# Shaping a minibinder against a PAS domain S-box protein

The target, a PAS domain S-box protein from Sphingomonadaceae, possibly just one domain of it: MPAAHCVSSLEGVILQADQAFLDLLKRGESDVIGASFRDITDPRDLQRSVDMLAMLEDGAAPLRFQKRYLRPDGTTIAANLLVTRFSDPDRLIATLFWRDNGRQLPPARLWATALSIRHVHETRVRLFGPDLSTDPIGSILIGVYLAEAEGRSIGISQIAAYAGIARSTTQRWVAVLQQRGIIERDGDPTIDLLLTQSGLQRVEAMLATVYDAPDAAVMVA

The starting binder, 64 residues long: MRRSSRLSRRLRRAFRRFRRALRRAFFAMSSGDSSDDIFSAFDLFKSPEFQRLLEELREVLREE

Predicted complex (target, then binder):
Amino acid sequence: MPAAHCVSSLEGVILQADQAFLDLLKRGESDVIGASFRDITDPRDLQRSVDMLAMLEDGAAPLRFQKRYLRPDGTTIAANLLVTRFSDPDRLIATLFWRDNGRQLPPARLWATALSIRHVHETRVRLFGPDLSTDPIGSILIGVYLAEAEGRSIGISQIAAYAGIARSTTQRWVAVLQQRGIIERDGDPTIDLLLTQSGLQRVEAMLATVYDAPDAAVMVA
Amino acid sequence: MRRSSRLSRRLRRAFRRFRRALRRAFFAMSSGDSSDDIFSAFDLFKSPEFQRLLEELREVLREE
């Protein structure tokens, strides 16, 4: 499930946003920063959004609601919002989640698919040997995805062990994936490998193709 | 002074931790036993871990 974040004033003027938020709205940074949430909210949801935000108090649990955002081309996108109000500083923090046209699989099915792919890879290594079973990119992507799904940290050494490849080879492929915006490292000394929002979307799309494959038929005669 | 519209490195890290905690809650509902599983995940906001994550976000914003 894709996610985005933004920071607003208490009046709902957008002060900061991540790239995922800009991509969700199909707007450039200059069109979003400094805009009011009123300018990007579907008119059908506007009064409800105003009313809900006015009731939010500092220290309360995050406010949860759904609304539709208006894109420049007149289309809309529905998102689930978690909004928190802070004082000192006076800010609204939003985390947004959305589904693309209801085609996304439930998280549990995506997780089960990733586990199956890992199991098939481990079986390939056992049956054919590591020399004939190398899949460094696939192993990295699945390893990082599973770690996130299972709430674990994962780094170069764990990925290299899972993939059955040298640490130096793993580092080289991770650097390629970082350059392409698929994986990130955040510079924190404790930080591990993470999928970016774009990388997560691509991996989940890849996992979902299992359910688009033609039905298997028993063709034994 | 021109203010950066980008999330700072510290703020991105704090949001990532918050987002990862939410995603783990969604995955913990792997069976799909409840039609309102997302609301069960949101009970995590009462936990000390989620309160600490929210406080981290506030502290980063205050210092920036």

The site centered on the target's strands, including His5, Val7, Leu82, Phe86 and Phe97. The binder's arginine-rich helix 1 reached across them toward target Glu148 and Asp186, helix 2 lay beside target Arg64, and helix 3 covered target Phe86 and the loop after it.

All structures and binding outcomes here were computed predictions, not measurements. Each trial made several swaps in the best binder so far, called the parent, and only improvements were carried forward.

## Helix 1 and its neighbors

Trial 1 put tyrosine in place of Phe27 and methionine in place of both Phe45 and Leu54. Phe27 had touched target Pro107 and Ala149, while the others had flanked target Pro62. The swaps were expected to weaken binding. Tyr27 hydrogen-bonded to target Tyr145 and Glu204, but Met45 found no lasting partner, a loss that may have outweighed the gain.

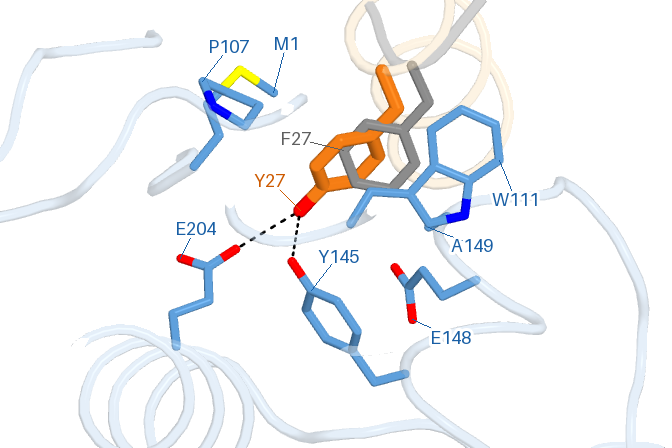
Tyrosine (orange) in place of Phe27 (gray), with target residues in blue, including Pro107, Tyr145 and Glu204. Only one of the repeated predictions is pictured each time, with dashes for its possible hydrogen bonds; the text counts only contacts that most of the models share.

Trial 2 put glutamine in place of Ser8, phenylalanine in place of Arg16 and histidine in place of Phe18. Only Arg16 had been well engaged, forming a salt bridge with target Asp186. One would expect this variant to bind more weakly than the parent. The binder shifted, Phe16 merely grazed target Glu184, and binder Ser5 lost its hydrogen bonds. Removing the charge pair plausibly contributed.

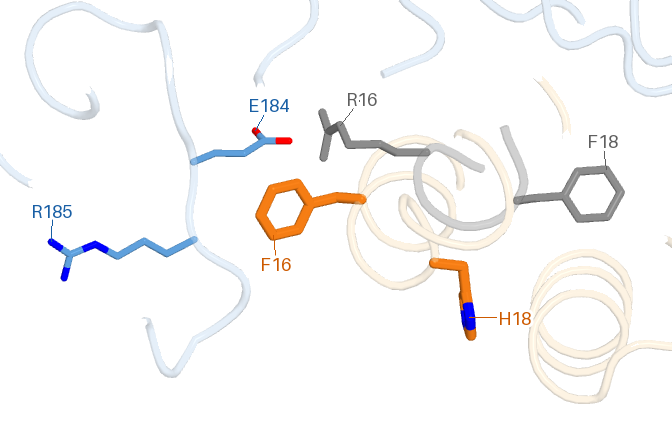
Phenylalanine in place of Arg16 and histidine in place of Phe18, with target Glu184 and Arg185, the parent overlaid on the new pose.

## The start of helix 1, with helix 2

Trial 3 altered the binder with methionine in place of Ser5, glutamate in place of Phe42 and phenylalanine in place of Arg58. Ser5 had hydrogen-bonded to target Ala17 and Glu29, Phe42 had rested on target Arg64, and Arg58 on target Phe86. The predicted grip loosened greatly. No reliable placement emerged, so there were no new contacts to interpret.

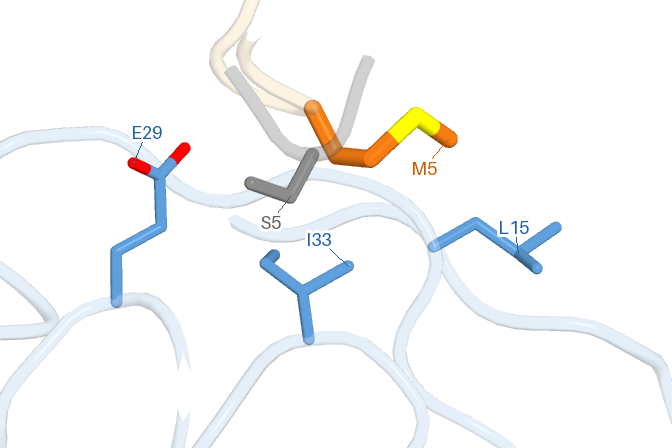
Methionine in place of Ser5, with target Leu15, Glu29 and Ile33.

Trial 4 put glutamate in place of both Ser5 and Phe27, and arginine in place of Phe42, which had touched target Glu29, Pro107 and Arg64, respectively. The forecast was much worse binding, with no dependable pose. Glu5 may have been repelled by target Glu29, and Glu27 may have suited its nonpolar patch poorly.

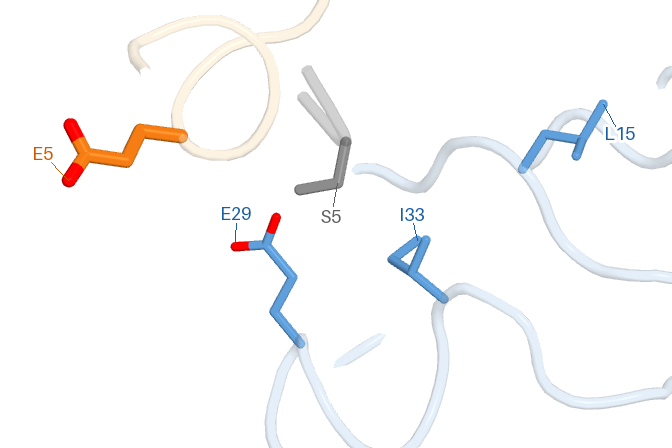
Glutamate in place of Ser5, overlaid on the parent's pose, with target Leu15, Glu29 and Ile33.

Trial 5 put glutamate in place of both Ser5 and Phe45, and methionine in place of Glu64. Ser5 had bonded to target Glu29, Phe45 had covered target Pro62 and Leu82, and Glu64 had grazed target Gln16. Against the parent, predicted binding was far weaker, and the pose was uncertain. Acid beside acid, or charge on a greasy surface, could have been responsible.

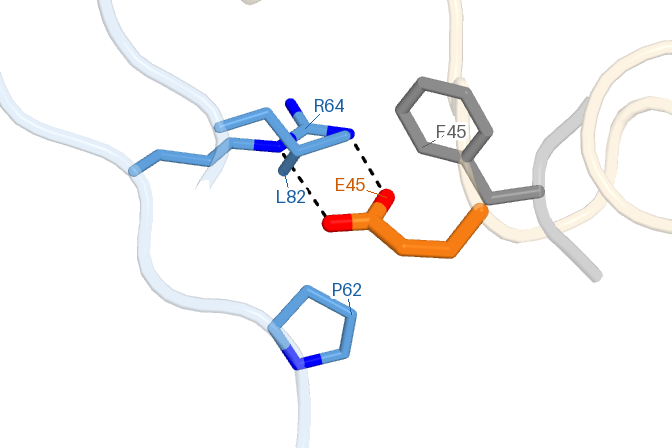
Glutamate in place of Phe45, with target Pro62, Arg64 and Leu82.

## The strands around target His5

Trial 6 put leucine in place of Phe18, valine in place of Leu22 and tyrosine in place of Phe50. Phe18 had brushed target Thr95, Leu22 had lain against target Leu82 and Phe97, and Phe50, in helix 3, had lacked a stable partner. The swaps were expected to improve binding, and all three entered the new parent.

The binder shifted, releasing Ser5 from the target. Leu18 met target His5, Val22 met target Ala3, and Tyr50 hydrogen-bonded to target His5 and Thr95. The added hydroxyl may have satisfied these polar groups while the smaller side chains let helix 1 resettle, but no swap was tested alone.

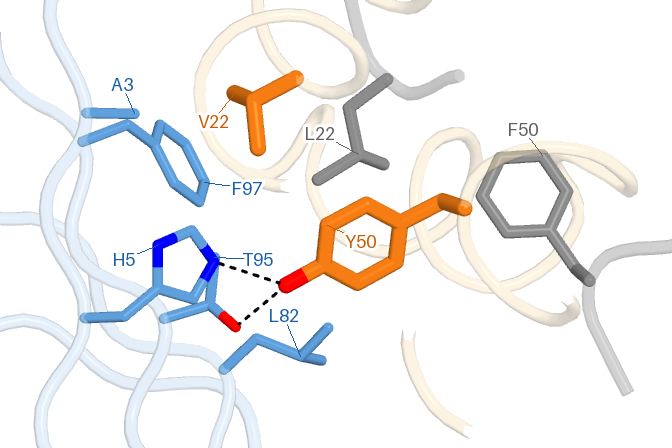
Valine in place of Leu22 and tyrosine in place of Phe50, with target Ala3, His5, Leu82, Thr95 and Phe97.

Trial 7 put tryptophan in place of Arg13, glutamate in place of Arg19 and glycine in place of Arg24. The first two had formed salt bridges with target Asp186 and Asp18, and Arg24 had touched target Gly151. One would expect binding about as tight as the parent's. In a shifted pose, Trp13 spread over the target's Asp186 loop and Glu19 hydrogen-bonded to target His5, perhaps compensating for the lost bridges.

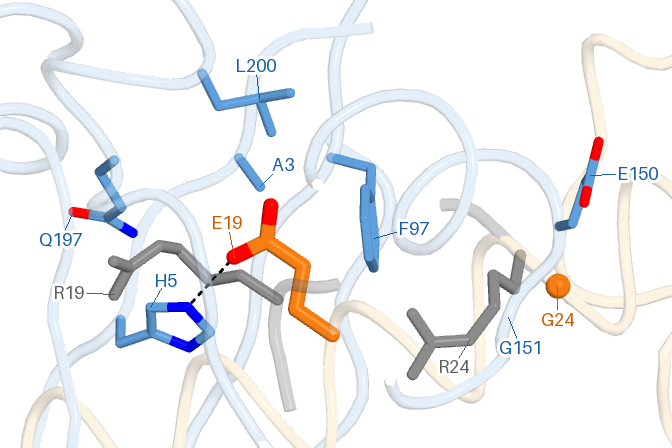
Glutamate in place of Arg19 and glycine in place of Arg24, with target Ala3, His5, Phe97 and Gly151.

Trial 8 altered the binder with histidine in place of Phe15, proline in place of Ala41 and phenylalanine in place of Arg62. Phe15 had nestled among target His5, Val7 and Gln16 through Asp18, Ala41 had been unengaged, and Arg62 had paired with target Asp88. The modelled grip loosened sharply, leaving no trustworthy pose. Lost nonpolar packing, a proline-distorted helix 2 and the broken salt bridge were all candidate causes.

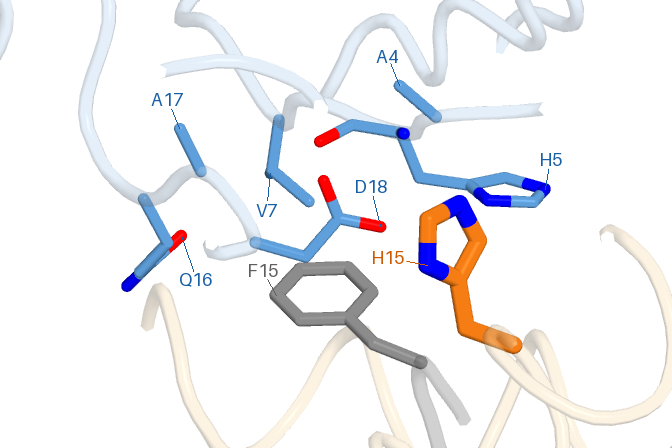
Histidine in place of Phe15, overlaid on the parent's pose, with target His5, Val7, Gln16 and Asp18.

## The helical patch near target Pro107

Trial 9 put arginine in place of both Phe27 and Phe42, and aspartate in place of Ile38. Phe27 had rested on target Pro107 and Trp111, while the others had only skimmed the target. The forecast was roughly unchanged binding. Arg27 still touched target Pro107 and bonded to the backbone of target Ala149, so its long side chain may have stood in for the ring.

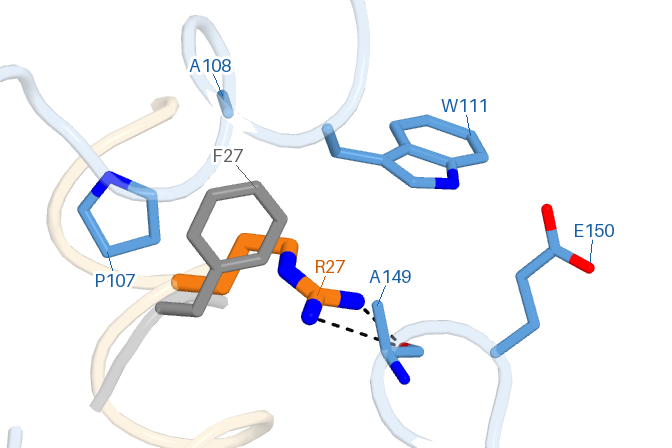
Arginine in place of Phe27, with target Pro107, Trp111 and Ala149.

Trial 10 put histidine in place of Arg16, tyrosine in place of Phe27 and methionine in place of Phe45, whose target partners had included Asp186, Pro107 and Pro62, respectively. Against the parent, predicted binding was about equivalent. His16 retained target Leu194, and Tyr27 bonded to target Tyr145. Unlike in trial 1, Met45 reached target Pro62 and Leu82, suggesting that its fit depended on the surrounding design.

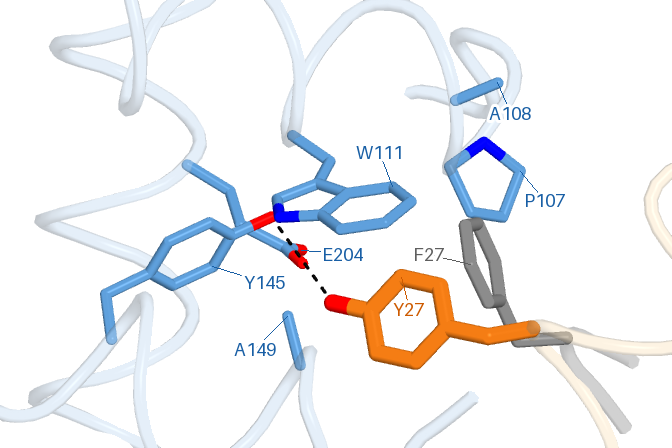
Tyrosine in place of Phe27, with target Pro107, Tyr145 and Ala149.

Trial 11 put glutamate in place of both Arg20 and Arg24, and aspartate in place of Val22. Arg20 had paired with target Glu148, Arg24 had touched target Gly151, and Val22 target Ala3. The swaps were expected to weaken binding greatly. The binder moved, leaving Glu20 near target Glu204 and Asp22 against target Leu82 and Phe97. Repulsion and the cost of burying a charge probably outweighed Asp22's hydrogen bond to target Thr95.

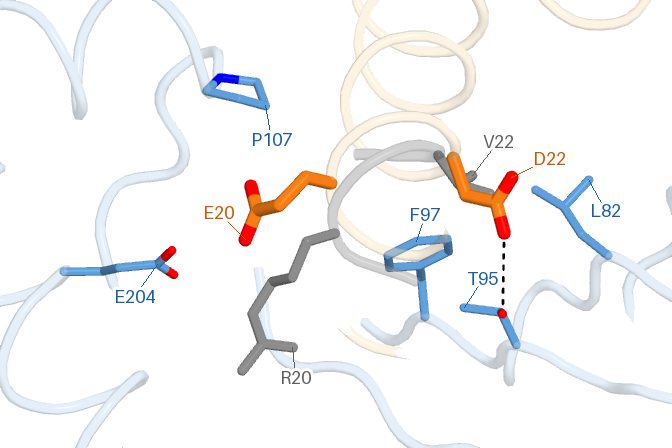
Glutamate in place of Arg20 and aspartate in place of Val22, with target Leu82, Thr95, Phe97 and Glu204, the parent overlaid on the new pose.

## Helices 1 and 3 across the target's strands

Trial 12 put serine in place of Arg24, alanine in place of Phe42 and tryptophan in place of Arg58. Arg24 had touched target Gly151, Phe42 had grazed target Arg64, and Arg58 had engaged target Phe86 and the Asp88 backbone. One would expect this variant to bind about as tightly as the parent. Trp58 covered target Phe86, Pro89, Arg91 and Ile93, apparently trading a hydrogen bond for broader packing.

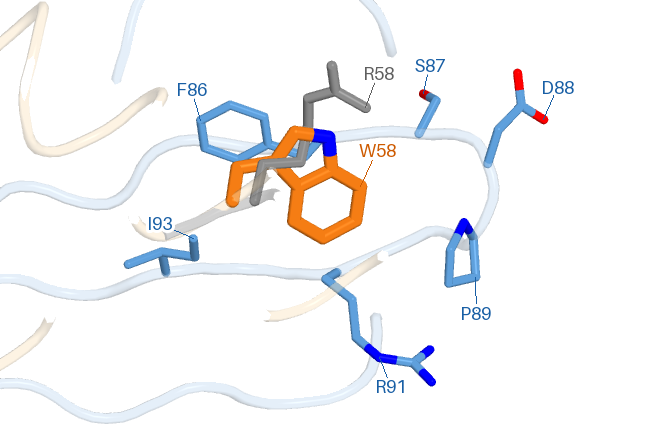
Tryptophan in place of Arg58, with target Phe86, Pro89, Arg91 and Ile93.

Trial 13 altered the binder with glutamate in place of Ser5, tyrosine in place of Leu18 and lysine in place of Leu61. Ser5 had been free, Leu18 had touched target His5, and Leu61 had sat against target Val7, Phe86 and Pro89. The computed grip loosened drastically, and the binder could not be placed reliably. Lysine probably suited that hydrophobic patch poorly, though tyrosine's bulk may also have mattered.

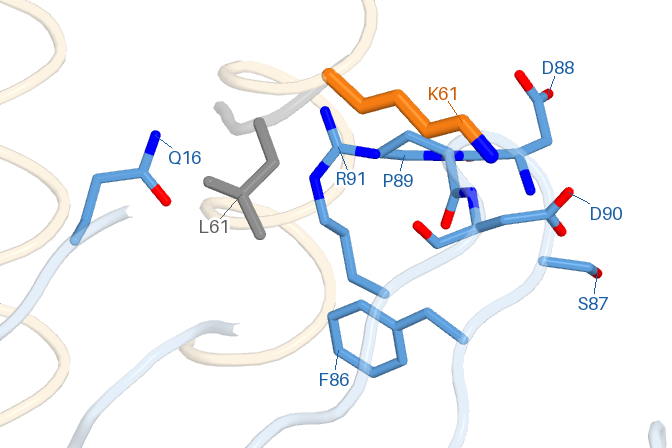
Lysine in place of Leu61, overlaid on the parent's pose, with target Phe86, Pro89 and Arg91.

Trial 14 put glutamate in place of Ser5, aspartate in place of Ile38 and histidine in place of Arg58. Only Arg58, at target Phe86 and Asp88, had made substantial contact. The forecast was much the same binding. His58 kept target Phe86 and bonded to the target backbone at Ser87 and Pro89. Glu5 stayed unengaged, and its tolerance here pointed to the other swaps as the trouble in trial 13.

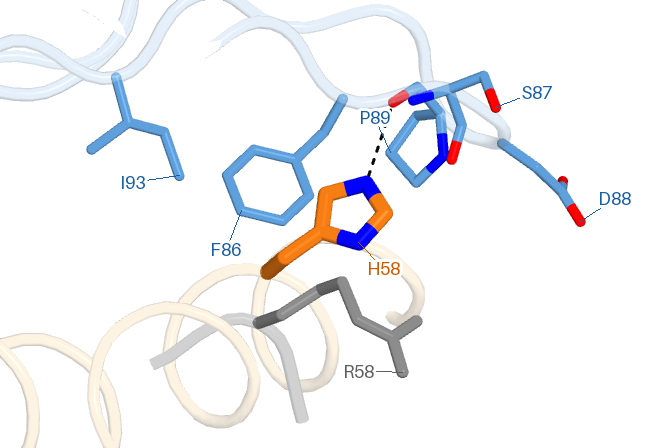
Histidine in place of Arg58, with target Phe86, Ser87 and Pro89.

Trial 15 put proline in place of Arg17, methionine in place of Val22 and isoleucine in place of Phe27, which had contacted target Asp186, Ala3 and Pro107, respectively. Against the parent, predicted binding was far weaker, with no credible pose. Proline cannot donate a backbone hydrogen bond and may have broken helix 1, although its effect was not isolated.

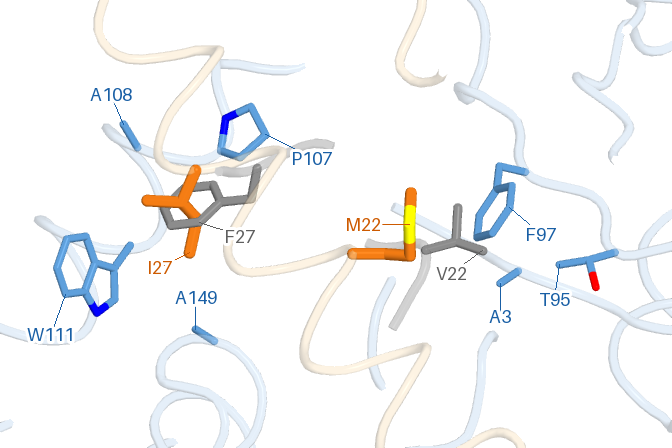
Isoleucine in place of Phe27 and methionine in place of Val22, with target Ala3, Phe97, Pro107 and Trp111.

Trial 16 put asparagine in place of both Val22 and Arg58, and tyrosine in place of Arg24, which had touched target Ala3, Phe86 and Gly151, respectively. The swaps were expected to weaken binding severely. Asn22 hardly reached target Ala3, Asn58 left target Phe86 for Pro89 and Arg91, and binder Phe15 lost target Val7 and Gln16. Eroded nonpolar packing was a likely cause.

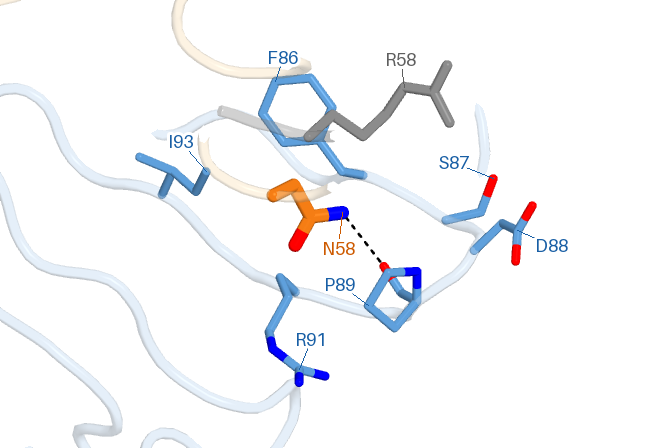
Asparagine in place of Arg58, with target Phe86, Pro89 and Arg91.

## The binder's central loop and C-terminal end

Trial 17 put aspartate in place of Ile38, arginine in place of Phe42 and methionine in place of Glu64. Ile38 had brushed target Asn80 and Phe97, Phe42 had grazed target Arg64, and Glu64 had been unengaged. One would expect this variant to bind more tightly, and it became the parent.

Asp38 held no partner, Arg42 lay against target Arg64 despite their like charges, and Met64 skimmed target Gln16. These contacts did not explain the gain, though new packing of binder Leu44 and Tyr50 on target Leu82 may have helped.

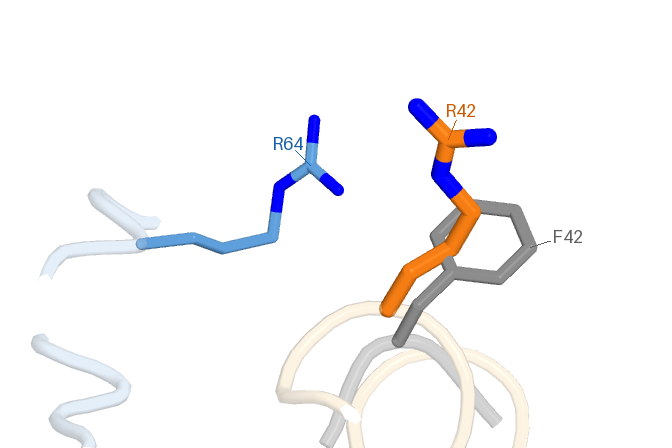
Arginine in place of Phe42, with target Arg64, the previous parent overlaid on the new pose.

Trial 18 altered the binder with isoleucine in place of Leu18, leucine in place of Phe39 and glutamate in place of Leu61. Leu18 had touched target His5, Phe39 target Met1 and Phe97, and Leu61 target Val7, Phe86 and Pro89. The predicted grip loosened greatly, and the pose was unresolved. As in trial 13, charge at binder position 61 was a likely cause, but position 18 changed both times too.

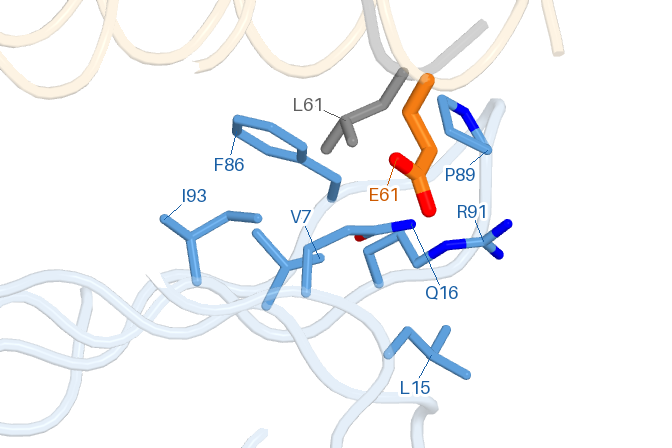
Glutamate in place of Leu61, overlaid on the parent's pose, with target Val7, Phe86, Pro89 and Ile93.

## The whole interface

The best design came from trial 17 and was predicted to bind far better than the start. It carried Leu18, Val22 and Tyr50 from trial 6, together with Asp38, Arg42 and Met64.

Its sequence: MRRSSRLSRRLRRAFRRLRRAVRRAFFAMSSGDSSDDDFSARDLFKSPEYQRLLEELREVLREM

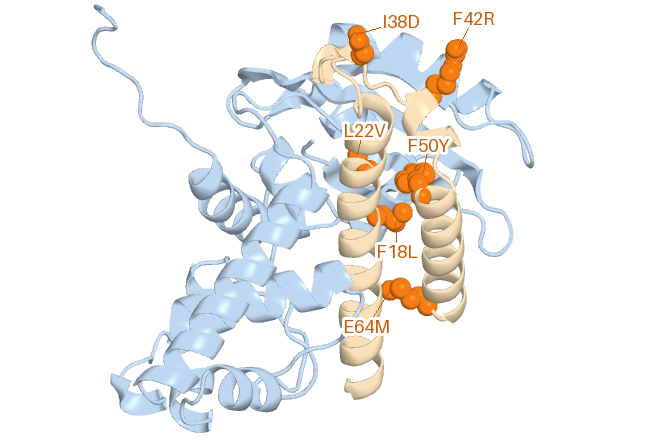
The final complex, with the target pale blue, the binder pale orange and the side chains changed from the start as orange spheres.

The predictions favored a hydrophobic binder face over the target's strands: Phe15 and Leu18 at target His5, compact Val22 at target Ala3, Leu44 and Phe45 at target Leu82, and Leu54 and Leu61 at target Phe86. Within that face, binder Tyr50 offered a hydroxyl to target Thr95. Around it, the favored design matched charges, with binder arginines 13, 16, 19, 20, 23 and 62 meeting target acids, and binder Asp36 and Asp37 meeting target Arg99. Binder positions 27 and 58 accepted several long or aromatic side chains that kept contact with target Pro107 and Phe86, respectively.

The predictions disfavored variants with charge at binder position 61, polar residues at 15 or 22, acids at 20 or 45, or proline within a helix. Because the swaps always came in groups, each of these preferences remained an inference.